Side-chain recognition between a minibinder and a Halomonas HEPN protein

The target, a RiboL-PSP-HEPN domain-containing protein from Halomonas, or possibly one domain of it: MKSILIDACVARLEGFRKYTEELDAKFQSDKRAIVESYDLSPDNYGQDEDEYNDIIEFISDDIHEIENTFIDTFRKSTLVSLYSFLERQMHQLCKRVDKKNSLPIAVTDLRGEGVVRSKMYLEKMVSVDFSSGGMNALWSAISDLNKLRNQIVHEEGYVKSTTPPSTIENIVNNTPDLGYGWNNQIKVEMNYIDSTIKTIERFLSNLYNQAL

The starting minibinder, 63 residues long: MSKKLTEEQEKQIKFLERQKKKQKEKYEELAKHATKGDAATLYRMEHTIYVLEFIINLIYESA

In silico complex, binder last:
Amino acid sequence: MKSILIDACVARLEGFRKYTEELDAKFQSDKRAIVESYDLSPDNYGQDEDEYNDIIEFISDDIHEIENTFIDTFRKSTLVSLYSFLERQMHQLCKRVDKKNSLPIAVTDLRGEGVVRSKMYLEKMVSVDFSSGGMNALWSAISDLNKLRNQIVHEEGYVKSTTPPSTIENIVNNTPDLGYGWNNQIKVEMNYIDSTIKTIERFLSNLYNQAL
Amino acid sequence: MSKKLTEEQEKQIKFLERQKKKQKEKYEELAKHATKGDAATLYRMEHTIYVLEFIINLIYESA
């Protein structure tokens, strides 16, 4: 029965992967179309570098709009949706183990919320091990996702510089596929989304195998 | 695999690489003396460099 749950989880995550690949390809095609809408042939290059550089500036402005209006929103919304999927699966697992073991408290009786509360419930109530078998790295990545999601939802991804660096600043600085765009707003690369899908799959598979 | 470029594409890439180098040099010089008031300018320079790289890559992809 746990293999059926794992297979369903994998199928849902494959849906995320396919849609993200398709939308990314669409936005890359949109950027290509912008460049192709301008004539950059050597005839237009001629002897007038200023005219050519004006064309580059127009292209730059149009690409900036795609990057910051469409691509940025798409990537951040995808991470929020992936987090919501993970949180729901963990919450449902907490409910399954509660019923299976007739536990004295429900996950909703614990303080906190989200993946952290569910992790604590599974660890304390049914002794799920978050430290061995590769789980410490998977949980570390999930903890980073939790902080990133909170920053996206509550601060629109903007980060204030602090001394010493905040937890979210350290995450961004130490994660190659995260960075900053304009005005210290977190920028998410597609590789981070791809990694996150793989991390969630491995993490949930491990949880189901341990708890069920 | 080597890509075969036309003479026109090669000239275009050389021009774009020169513009990218100029922009990188301007960026590095401003960054040495940058204050908080220079953040918008530095961001715009980085974006221009990104766009030049994007165009160069499109030319290679079309070869």

The site was largely helical. Helix 2 of the binder laid Val51, Leu52, Phe54, Ile55 and Leu58 along a nonpolar strip formed by the target's Val35, Leu40, Ile56, Ile59 and Ile63. On the same helix, Tyr43, His47 and Tyr50 made hydrogen bonds to a polar region comprising target Lys31, Ser60, His64 and Glu67, while binder Ala40 and Tyr43 met target Trp182. Helix 1 placed Phe15 against target Glu49 and Tyr52, and its Arg18 formed a salt bridge with that glutamate.

All structures and binding outcomes described here came from computation rather than experiment. Each variant was made from the best design so far, called the baseline, and compared with it.

1. The replacements R18K in helix 1 and Y43E in helix 2 were together predicted to be tolerated, and the baseline stayed as it was. Lysine preserved the positive charge and the salt bridge to target Glu49. Glutamate still reached target Trp182, but gave up the tyrosine's hydrogen bond to His64 and its packing against His64 and Gly181. Binder Ala40 also parted from the tryptophan, without evident net cost.

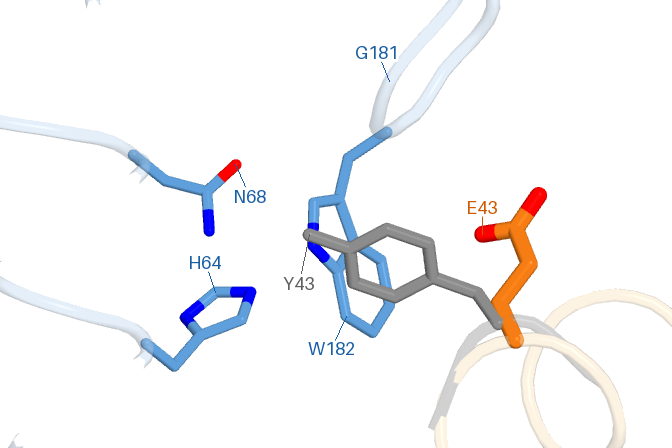
Y43E, with the old side chain in gray, the new one in orange, and target His64, Asn68, Gly181 and Trp182 in blue. The close-ups each come from a single predicted structure, whose polar contacts are dashed; the description keeps to bonds found in a majority of the models.

2. K22Q, in helix 1, came out level with the baseline in the prediction and was not kept. The lysine had only grazed target Glu49, and glutamine found no lasting partner. Removing the charge apparently sacrificed little.

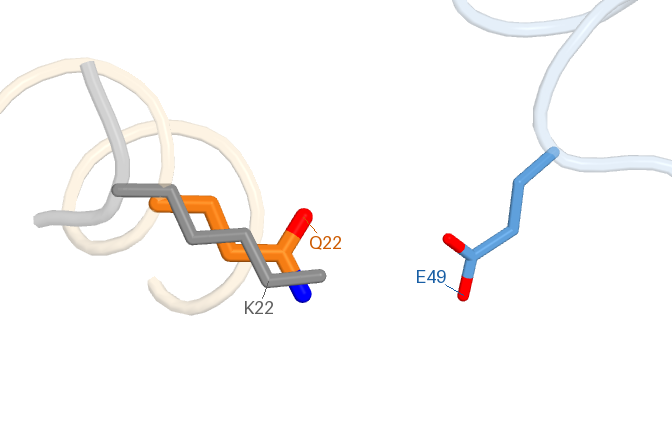
K22Q, shown with target Glu49.

3. For E8D with R18A, both in helix 1, the predicted effect was neutral, and neither was retained. Binder Glu8 had brushed target Ser41 and Pro42. The shorter aspartate made a hydrogen bond to that serine, but lay near the like charge of target Asp43, while alanine abolished the salt bridge to target Glu49. Packing also shifted around target Tyr52 and Trp182. Gains and losses may have cancelled, or each may have mattered little.

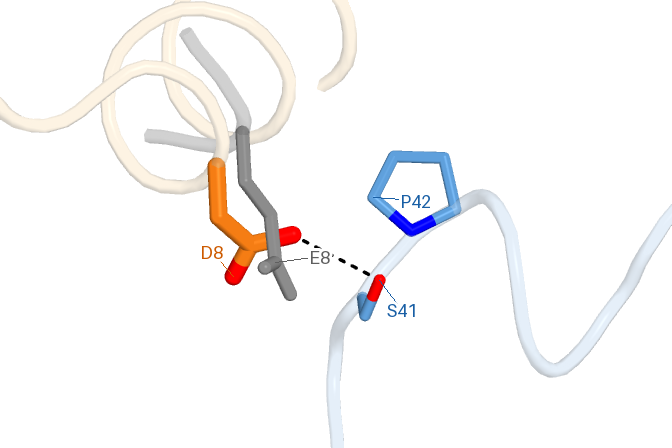
E8D, shown with target Ser41 and Pro42.

4. The calculation neither favored nor disfavored L16F, in helix 1, so the baseline stood. Leucine had made glancing contact with target Tyr52 and Ile56, whereas the larger ring rested against target Leu40. Binder Phe15 exchanged target Glu49 for Pro42, and binder Gln19 reached target Tyr52. Against these gains, binder Arg18 lost its salt bridge and binder Ile55 its contact with target Ile59.

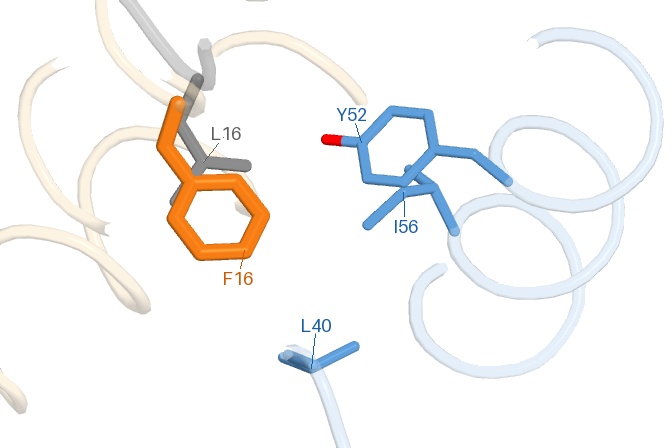
L16F, shown with target Leu40, Tyr52 and Ile56.

5. L16V, at the same position, was predicted to be tolerated and was not adopted. Valine only skimmed target Tyr52, and the surrounding contacts rearranged much as they had with phenylalanine. Since larger and smaller nonpolar side chains served about equally, this position did not seem to demand an exact fit.

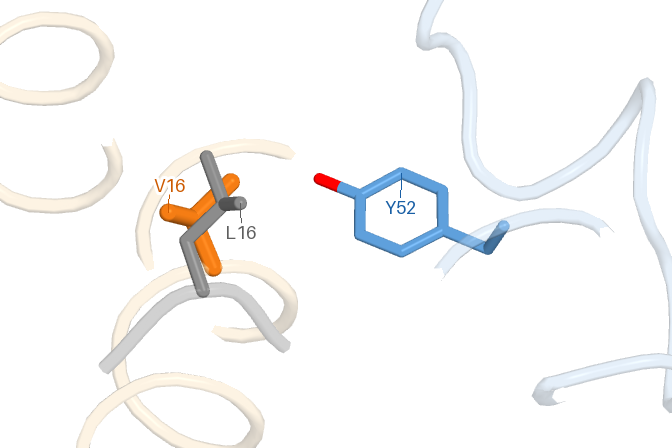
L16V, shown with target Tyr52.

6. Y43E alone left the prediction essentially unchanged, and tyrosine remained in the baseline. As in variant 1, glutamate kept contact with target Trp182 while losing His64 and Gly181, and binder Ala40 left the tryptophan. The earlier tolerance therefore did not appear to depend on compensation by R18K.

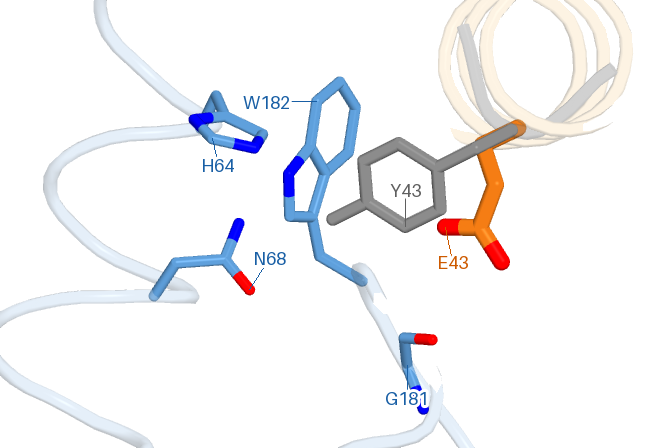
Y43E, shown with target His64, Asn68, Gly181 and Trp182.

7. A40K, in helix 2, had no appreciable predicted effect and was set aside. Alanine and lysine both lay against target Trp182. The methylene groups of lysine can cover an aromatic face, which may explain the tolerance, but the added length and charge found no new partner.

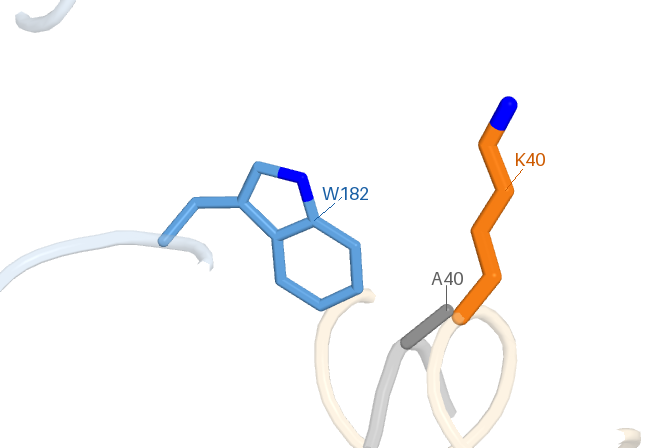
A40K, shown with target Trp182.

8. E46A with F54Y, both in helix 2, came out ahead in the prediction and became the baseline. Position 46 had no persistent target contact before or after. Binder Tyr54 preserved the phenylalanine's packing against target Lys31, Val35 and Ile63 and added a hydrogen bond to the backbone of Arg32. Elsewhere, the hydrogen bond from binder His47 moved from the backbone of target Ser60 to its side chain, and helix 1 gained packing against target Pro42 and Tyr52. A ring bearing a hydroxyl plausibly suited this border between nonpolar surface and accessible backbone. Neither replacement was tested alone, however, so the credit belonged to the pair.

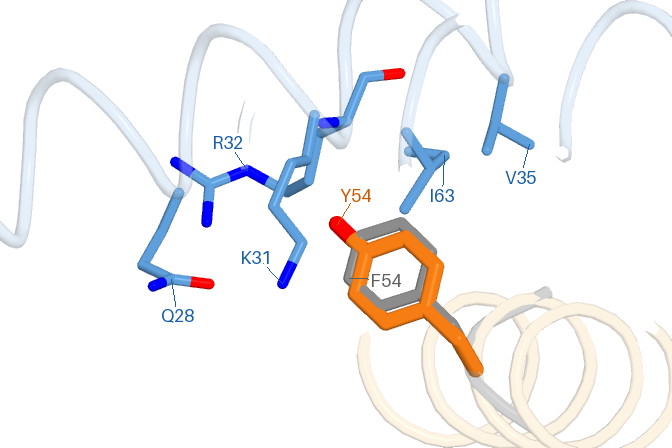
F54Y, shown with target Gln28, Lys31, Arg32, Val35 and Ile63.

9. Q12T, in helix 1, was favored by the calculation and carried forward. Glutamine had made only marginal contact with the target loop containing Leu40, Ser41 and Pro42. Threonine settled against the leucine and proline. Its compact, branched side chain carries a methyl group, which probably matched these nonpolar residues better than a flexible amide did.

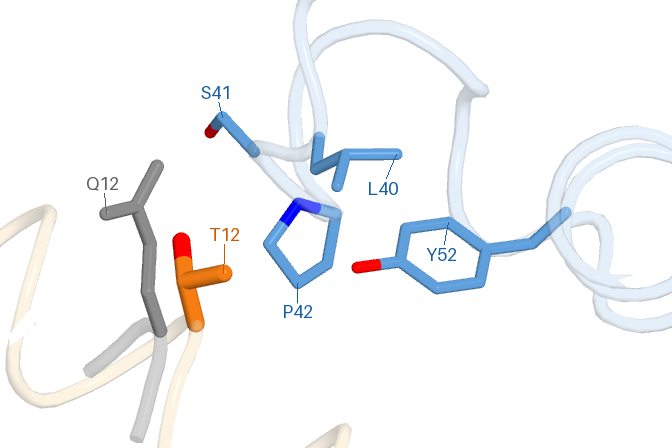
Q12T, shown with target Leu40, Ser41, Pro42 and Tyr52.

10. For T48V, in helix 2, the predicted effect was positive, and valine joined the baseline. Direct contacts explained little: threonine had lightly touched target Ile56 and Ser60, and valine did the same while also brushing Glu57. Exchanging a hydroxyl for a methyl may have suited the neighborhood of the isoleucine. A hydrogen bond also appeared between binder Gln19 and target Asn53, so the benefit could have been partly indirect.

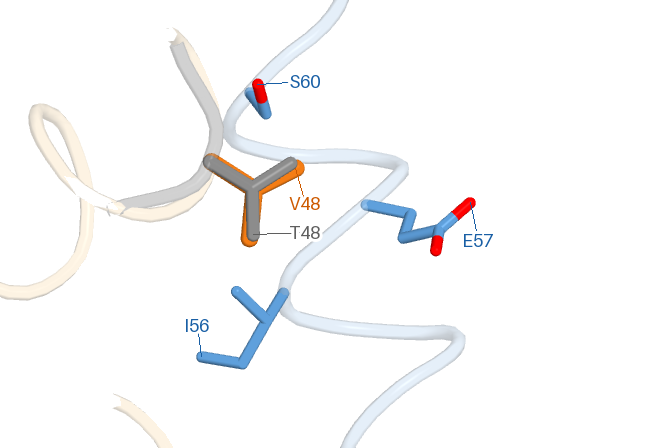
T48V, shown with target Ile56, Glu57 and Ser60.

11. L52Y, in helix 2, was predicted to be tolerated but did not displace the baseline. The new tyrosine maintained the leucine's contact with target Ile56 and made a hydrogen bond to target Asn53, while binder Lys11 reached target Pro42. Binder Gln19, however, lost its own bond to the asparagine. This exchange of partners may explain the lack of net gain.

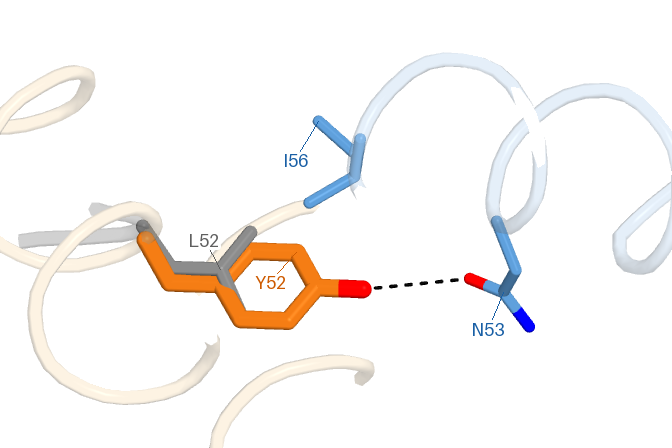
L52Y, shown with target Asn53 and Ile56.

12. Y43L, in helix 2, came out behind in the prediction and was dropped. Leucine stayed against target Trp182 but lost the tyrosine's hydrogen bond and packing with His64. That loss was not a sufficient explanation, because glutamate had given up the same contacts without penalty, albeit on an earlier baseline. Here binder Tyr50 also lost its hydrogen bond to target Lys31. The cost may have arisen there, or from placing a wholly nonpolar side chain in partly polar surroundings.

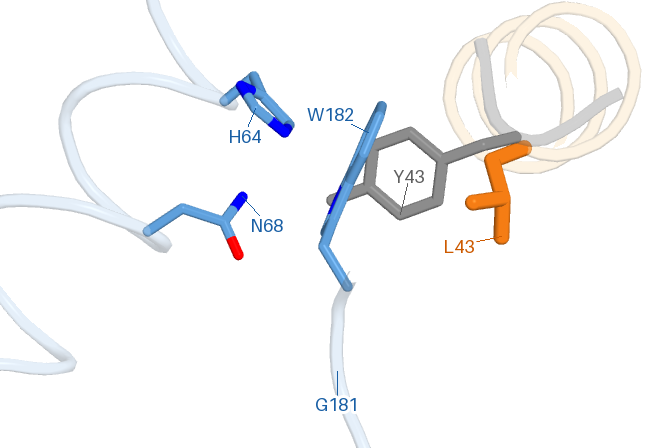
Y43L, shown with target His64, Asn68, Gly181 and Trp182.

13. Combining A39I and L52Y in helix 2 made little difference to the prediction, and neither was kept. Isoleucine leaned on target Trp182 as alanine had. The tyrosine again contacted target Ile56 and took over Asn53 from binder Gln19. Binder Lys11 gained target Pro42, while binder Phe15 and Ile55 lost target Glu49 and Ile59, respectively. Comparison with variant 11 suggested that extra bulk beside the tryptophan added little.

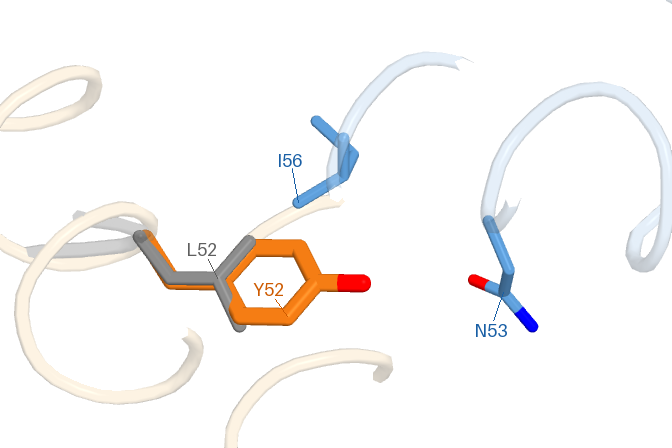
L52Y, shown with target Asn53 and Ile56.

14. A40V, in helix 2, came out even in the calculation, leaving the baseline in place. Valine simply took over the alanine's contact with target Trp182. Together with A40K, this pointed to a permissive position.

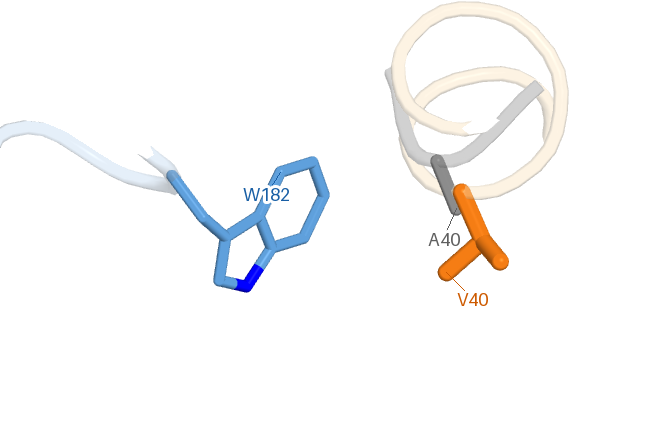
A40V, shown with target Trp182.

15. The predicted effect of K22N, in helix 1, was neutral, and lysine was retained. In this baseline the lysine formed a salt bridge with target Glu49, whereas asparagine had no stable target contact. Ion pairs at the edge of an interface compete with water and often contribute little, which may have been the case here.

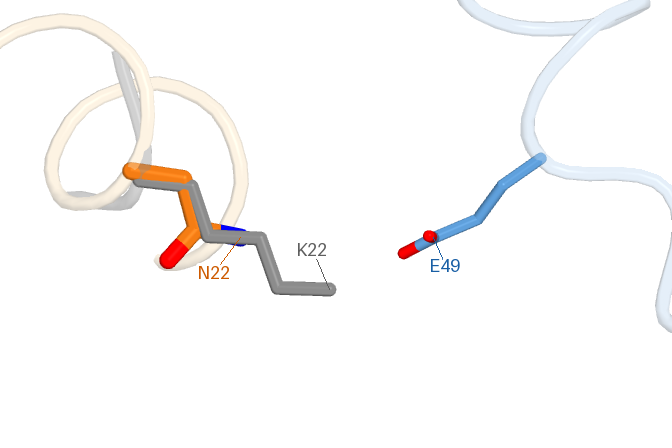
K22N, shown with target Glu49.

The best design overall was variant 10, carrying Q12T, E46A, T48V and F54Y. It came out far ahead of the starting design in the prediction, and its interface was modelled with confidence.

Its sequence: MSKKLTEEQEKTIKFLERQKKKQKEKYEELAKHATKGDAATLYRMAHVIYVLEYIINLIYESA

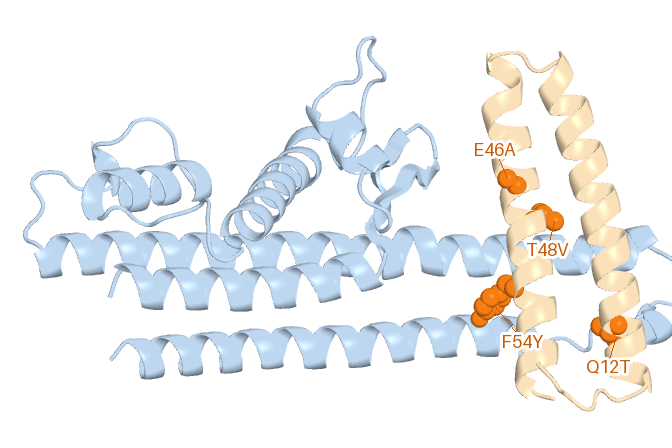
The final complex, with the target in pale blue, the binder in pale orange and the side chains that differ from the start as orange spheres.

The predictions favored a binder whose helix 2 covered the target's nonpolar strip with aliphatic side chains at positions 51, 52, 55 and 58. Flanking them were rings able to form hydrogen bonds: binder Tyr43 to target His64, His47 to target Ser60 and Glu67, and Tyr50 to target Lys31 and Glu67. Of these positions, only 43 and 52 were varied, so the roles of the others rested on modelled contacts. The calculation preferred threonine at binder position 12, against target Leu40, and valine at 48, near target Ile56. It also preferred tyrosine at 54, within reach of the backbone of target Arg32, when paired with alanine at 46.

The replacement to avoid was leucine at binder position 43, although glutamate had been tolerated there. The predictions gave little reason to enlarge binder residues 16, 39 or 40, to rely on salt bridges to target Glu49, or to add a hydrogen bond to target Asn53 at the expense of an existing one.